Student: The target is a DUF1349 domain-containing protein from Priestia: MSNQLVFFTNFSEGKLDSDVSWYCPPAQFQIDTETNRLVIKTDAKTDFWQRTHYGFEADNGHFLYREVEGDFEIMTKVHTYPVNRYDQAGLMIRVSKDTWIKTSVEYNPDGPNQLGAVVTNQGFSDWSSQNFTQNKSALYFKIQRKNDDYTVCYSSDGDSWTQLRLAHLLNSAKEPVQVGIYACSPQGAGYEAQFDFIKVEKM

The starting minibinder is: MRELTPDERYAHERLIDNVKDAAQALAAGRDGSPRFPPYTRAELRAYVRDHLAFALRNYGAERVLEALR

Computed backbone of the complex, before any changes:
Amino acid sequence: MSNQLVFFTNFSEGKLDSDVSWYCPPAQFQIDTETNRLVIKTDAKTDFWQRTHYGFEADNGHFLYREVEGDFEIMTKVHTYPVNRYDQAGLMIRVSKDTWIKTSVEYNPDGPNQLGAVVTNQGFSDWSSQNFTQNKSALYFKIQRKNDDYTVCYSSDGDSWTQLRLAHLLNSAKEPVQVGIYACSPQGAGYEAQFDFIKVEKM
Amino acid sequence: MRELTPDERYAHERLIDNVKDAAQALAAGRDGSPRFPPYTRAELRAYVRDHLAFALRNYGAERVLEALR
């Protein structure tokens, strides 16, 4: 294996690693010592979105991250127990409130859930989505950075990967970016998401 | 007044709720709010100004004023 491990946690220590920080920490989170999962109970009305279609800006989603320089791959396994439309959890790459990528499965109470990615450059979000009919609550995500370009992939088993989105983040290659896991309840009073691990490797 | 689509209703509600949240923090002299935890008072003030302007342009004064009541 040619990739160099930068960071890994499977939450087995019962507390968060000192190398990660919260952006907008949830009021309630814990590590479940029976599963070694980070359990997040999101706060109400939390989201990441910049202007497109809806006109509003939202920048209060929960994001657990570290900074990473250069080319990398981040991977996680996420479980969601959604209640409200748009309840979501997955991966995020962030430069600023106006420049970031998020990817997740978004809950839809009126039909199939929506697997998608949002790419935001210069304060305008660009959303791609597709129906997701898998009945299980868990999914793997990964995002690979090469310079300013990012490849978003998902997998049901952690072994077979499907590309979901290829995107560019303006001016992101010159500095470290924030890399991690996120969760939001945009329309709801909150919901629970769980993560098995965070793994970051140099590419 | 014309009837809003579901997306327009969601966007309008979110804009107004966000403005109320930021305005309450400003009135209390606080940095930060539940919807904008890391924002300074200057950032909250800019948010209120810009998003009220957007709401007035897209939804009209009557609807915005009713929602702010």

Tutor: All structures and binding effects here are predictions, not experimental findings.

Student: How do D7F and H51Y affect the starting binder, our first parent?

Tutor: The mutant probably underperforms it, so the parent stays. Binder D7, in helix 1, hydrogen-bonds to target H53, while H51, in helix 2, rests against target F56 and E57. The mutant cannot be placed reliably. Phenylalanine cannot make aspartate's hydrogen bond, but either mutation could be responsible.

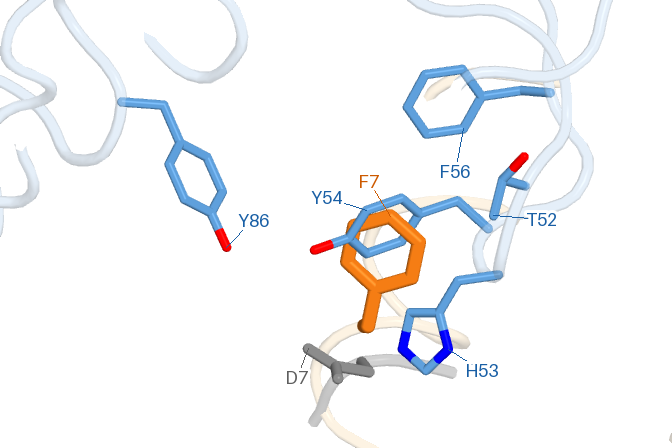
D7F overlaid on the parent's pose near target H53 and Y54, with the old side chain gray, the new one orange and target residues blue. Each close-up shows one of several predicted models, with close polar atoms joined by dashes; some don't hold up in repeat predictions, and the text doesn't count them.

Student: Is the binder worse after Y10F and R14K?

Tutor: No, it is predicted to bind about the same, and the parent is kept. In helix 1, Y10 lies against target Y54, F56, Y86 and Q187, while R14 touches target F56 and hydrogen-bonds to the P186 backbone. The mutant docks differently: both new residues meet target Y23, and K14 also touches target C24 and forms a salt bridge with D59. The tie therefore doesn't show that these side chains are interchangeable at the original site.

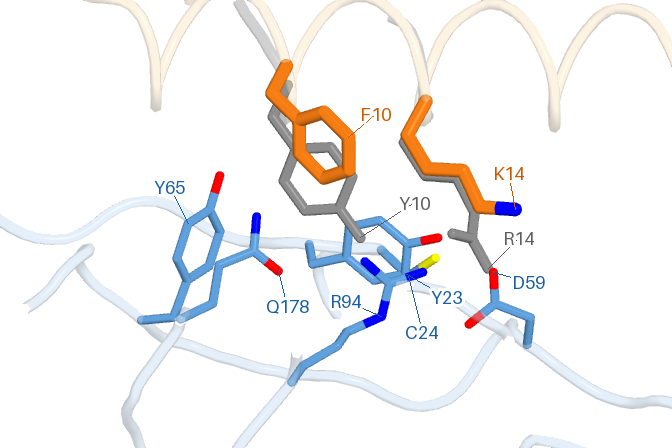
Y10F and R14K near target Y23, C24 and D59, with the parent overlaid on the new pose.

Student: Would you expect D7Y and A11Y to loosen the binder's hold?

Tutor: Yes, the predicted hold loosens greatly, and both are dropped. In the parent, D7 bonds to target H53 and little A11 tucks against target Y54. No dependable arrangement emerges for the mutant; the tyrosines may crowd this face of helix 1.

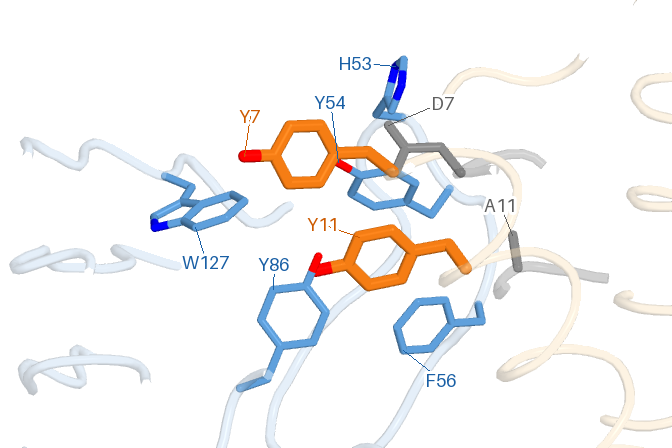
D7Y and A11Y beside target H53, Y54 and F56.

Student: How does the mutant with R14K and Y47D compare?

Tutor: It probably underperforms the parent and is set aside. Binder R14 bonds to the target backbone at P186, and Y47, in helix 2, lies against target E57 and bonds to its backbone. The mutant's placement is uncertain. Lysine lacks arginine's broad hydrogen-bonding head, and aspartate may be repelled by target E57.

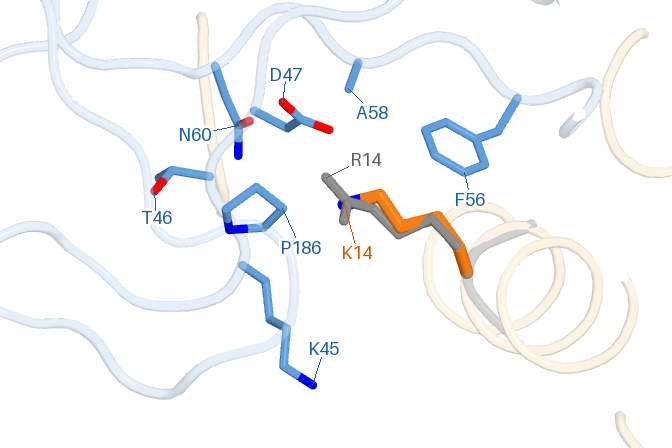
R14K overlaid on the parent's pose near target K45, F56 and P186.

Student: Is binding worse with F36I and F54D?

Tutor: Yes, it is predicted to be worse, so neither stays. The binder's loop residue F36 only grazes target E57, while F54, in helix 2, covers target G55. The mutant has no trustworthy pose, but a charge plausibly suits that glycine surface less than a nonpolar side chain does.

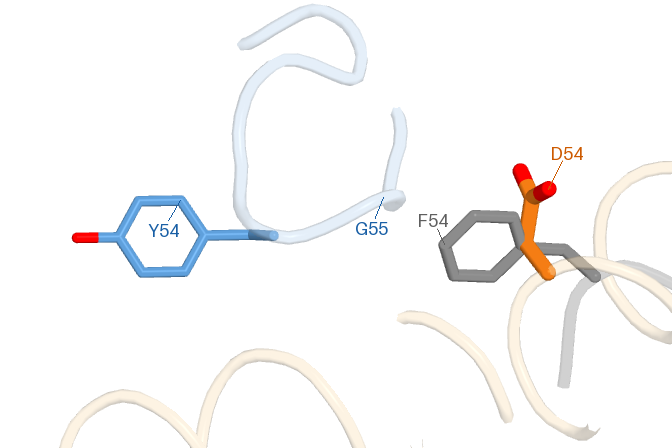
Binder F54D beside target Y54 and G55.

Student: Would P38S and F54Y loosen the hold?

Tutor: No, they are predicted to tighten it, and this becomes the parent. In the binder's loop, S38 keeps proline's contact with target Y23 and adds a hydrogen bond to target D59. Binder Y54 covers target G55 as phenylalanine did. Elsewhere, R14 gains bonds to target N60 and the K45 backbone, and binder P37 meets target Y23. A hydroxyl suits a neighboring carboxylate, though serine's contribution isn't isolated.

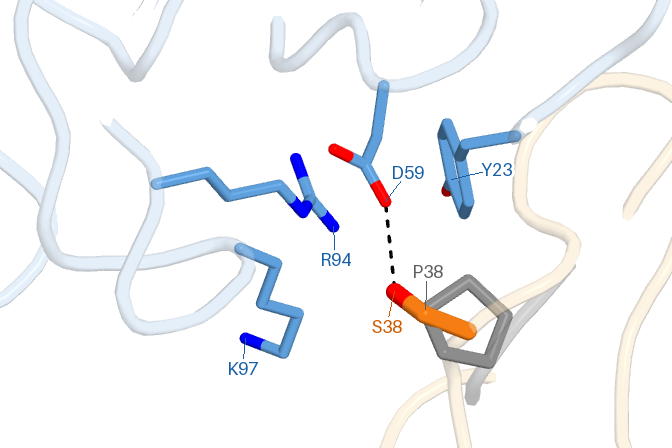
P38S near target Y23 and D59, with the earlier binder overlaid on the new pose.

Student: What do H51A and Y54F do to this parent?

Tutor: The mutant probably outperforms it by a wide margin and takes its place. H51 touched target E57 and bonded to the G55 backbone, whereas alanine makes no lasting contact. The restored binder F54 reaches target Y54 as well as G55. Binder L15 also settles against target G55, and Y47 against target F56. Better nonpolar packing may outweigh the lost bond, but neither mutation can take sole credit.

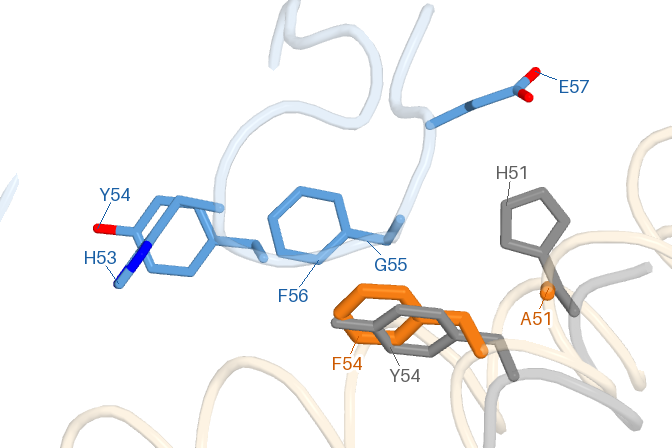
Binder Y54F and H51A near target Y54, G55, F56 and E57.

Student: Is the binder worse after R14I and Y47F?

Tutor: Yes, predicted binding is far worse, and the parent stands. I14 still touches target F56, but its hydrocarbon side chain cannot reproduce arginine's bonds to the target backbone at K45 and P186. F47 keeps tyrosine's contact with target E57 but loses F56. Both losses may matter.

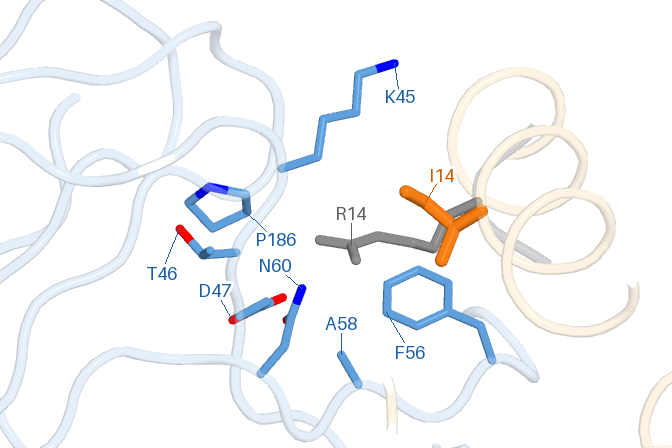
R14I near target K45, F56 and P186.

Student: Would you expect A11W and S38N to weaken the grip?

Tutor: Yes, the modelled grip weakens sharply, so both are discarded. W11 extends beyond target Y54 to F56 and Y86, while N38 hydrogen-bonds to target Y23 instead of D59. Although the binder's loop gains some packing, D7 loses its bond to target H53, Y10 leaves target F56, and R14 loses its bond to target K45. The bulky tryptophan may gain contact at its neighbors' expense.

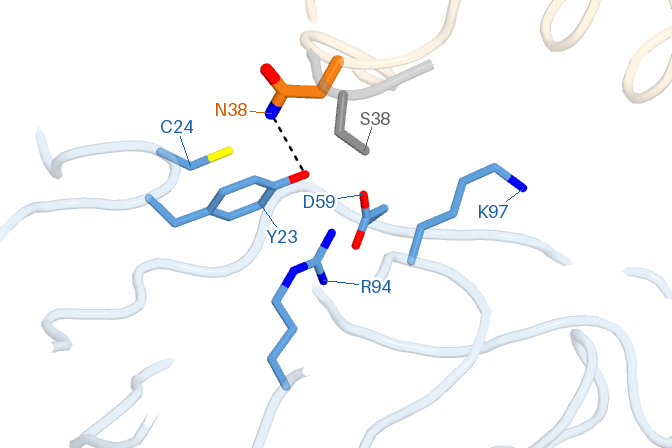
S38N near target Y23 and D59.

Student: How do F36H and P37T fare?

Tutor: This mutant probably falls far below the parent, which remains. In the parent's loop, F36 leans on target E57, and P37 on target Y23 and C24. No convincing complex is predicted for the mutant. Both replacements are more polar, and removing proline may also make the loop floppier.

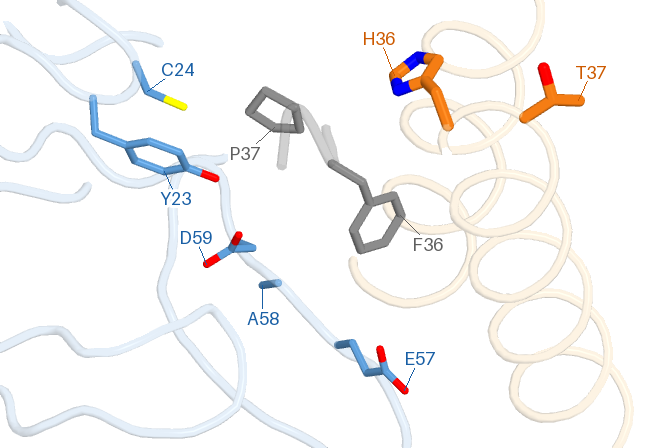
P37T and F36H overlaid on the parent's pose near target Y23, C24 and E57.

Student: Is binding worse with A11E and Y39D?

Tutor: Yes, it is predicted to be much worse, and neither is kept. A11 sits against target Y54, while the loop's Y39 hydrogen-bonds to target Q50 and E57 and lies along D59 and K97. The mutant's contacts are unresolved. Aspartate would bring negative charge toward the target's acids, and glutamate may fit poorly where alanine sat.

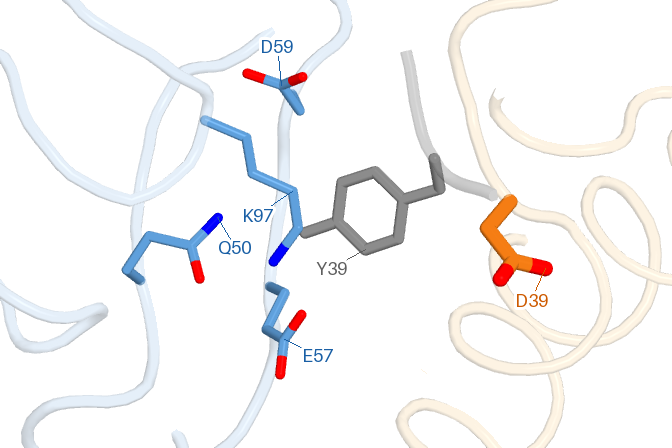
Y39D overlaid on the parent's pose among target Q50, E57, D59 and K97.

Student: Would Y39W and E43Q loosen the hold?

Tutor: Yes, the computed hold is far looser, so the parent stays. W39 still packs there and bonds to target D59, but tyrosine's bonds to target Q50 and E57 vanish. Binder S38 loses its own bond to D59, and F36 and P37 lose packing, suggesting that the larger ring unsettles the loop. In helix 2, Q43 keeps contact with target K97 and removes a negative charge near target D98, without rescuing the pair.

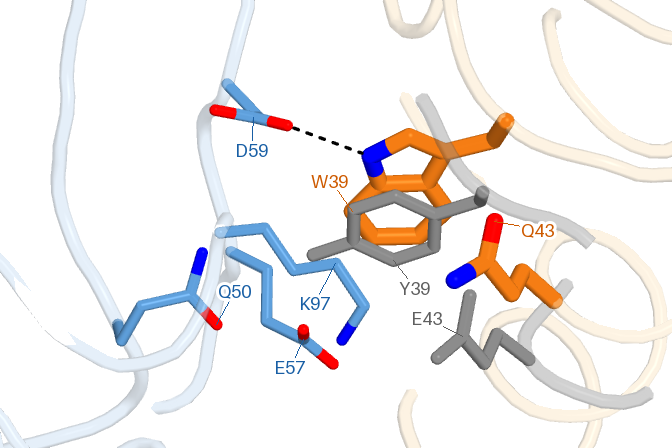
Y39W and E43Q near target Q50, E57, D59 and K97.

Student: How do Y47V and A51H affect the binder?

Tutor: The mutant probably outperforms the parent and replaces it. Y47 lay against target F56 and E57, whereas valine only brushes E57. The returning H51 takes over that packing and bonds to the target's E57 backbone. Binder D7 gains a bond to target Y54, and E43 no longer sits close to target D98. Since histidine's earlier removal also accompanied a gain, its value may depend on a smaller neighbor at binder position 47.

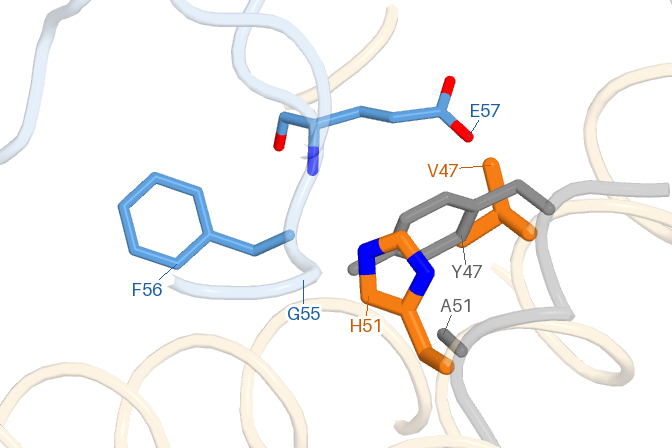
A51H and Y47V beside target G55, F56 and E57.

Student: Is the binder worse after A11F and H51L?

Tutor: Yes, it is expected to bind far worse, and both are dropped. L51 keeps target F56 but loses histidine's packing and backbone bond at E57. F11 reaches target F56 as well as Y54, yet D7 loses its bonds to target H53 and Y54, and Y10 leaves target Y54. Crowding at position 11 is again plausible.

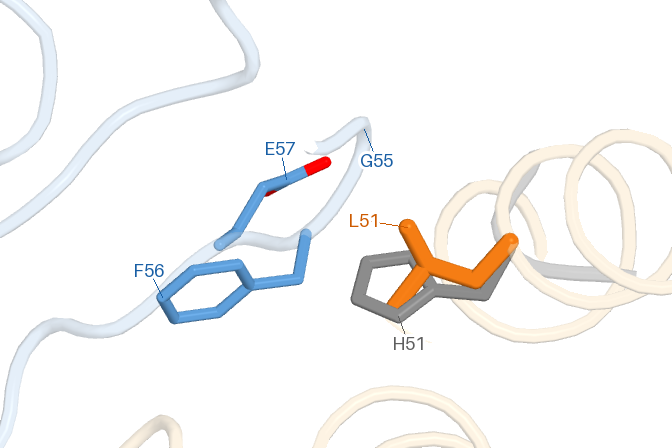
H51L beside target G55, F56 and E57.

Student: Would you expect F36I and F54I to loosen the hold?

Tutor: No, the predicted hold is about unchanged, and the parent is retained. I36 preserves contact with target E57, while I54 keeps target G55 but loses Y54. Binder D17 gains a salt bridge to target K45, perhaps offsetting losses that include R14's bond to that residue and D7's to target Y54.

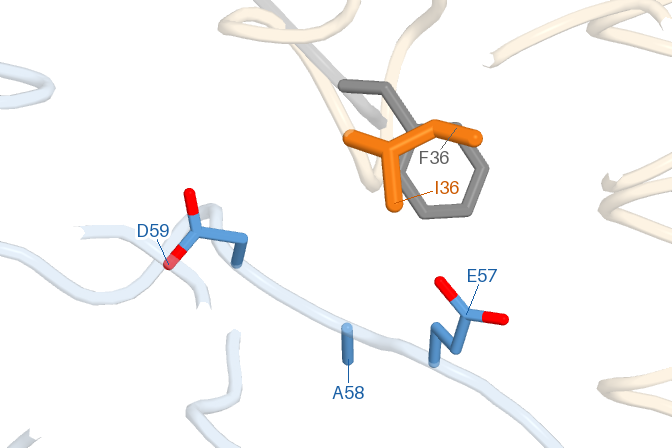
F36I near target E57, A58 and D59.

Student: Which design comes out best overall?

Tutor: The one made by Y47V and A51H, which is predicted to bind far better than the start. Binder positions 51 and 54 have reverted, leaving only P38S and Y47V as differences: MRELTPDERYAHERLIDNVKDAAQALAAGRDGSPRFPSYTRAELRAVVRDHLAFALRNYGAERVLEALR

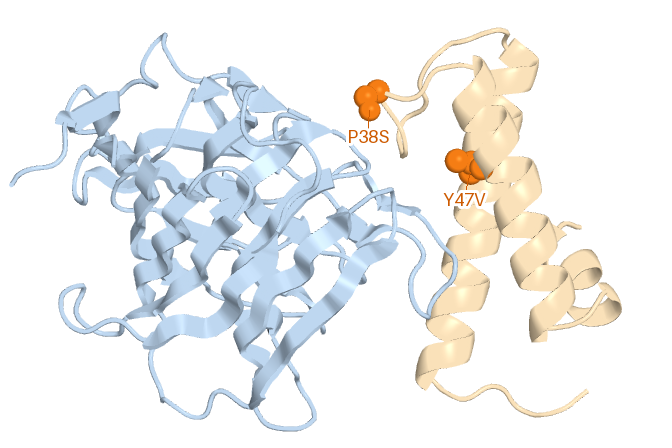
The final complex, with the target pale blue, the binder pale orange and side chains that differ from the start as orange spheres.

Student: What does this target want from a binder?

Tutor: The predictions favor covering the target's Y54 to F56 stretch and surrounding it with hydrogen bonds, though paired mutations leave individual roles inferred. In binder helix 1, that means aromatic Y10, small A11 and nonpolar L15, with D7 bonding to target H53 and Y54, and R14 reaching the target backbone at K45 and P186.

In the binder's loop, they favor a nonpolar residue at 36, proline at 37, serine at 38 for target D59, and tyrosine at 39 for target Q50 and E57. Helix 2 does best with compact V47 beside H51, which bonds to the target backbone, and a hydrophobic residue at 54.

They disfavor bulk at binder positions 7 and 11, acids at 11, 39, 47 and 54, tryptophan at 39, and purely nonpolar replacements for R14.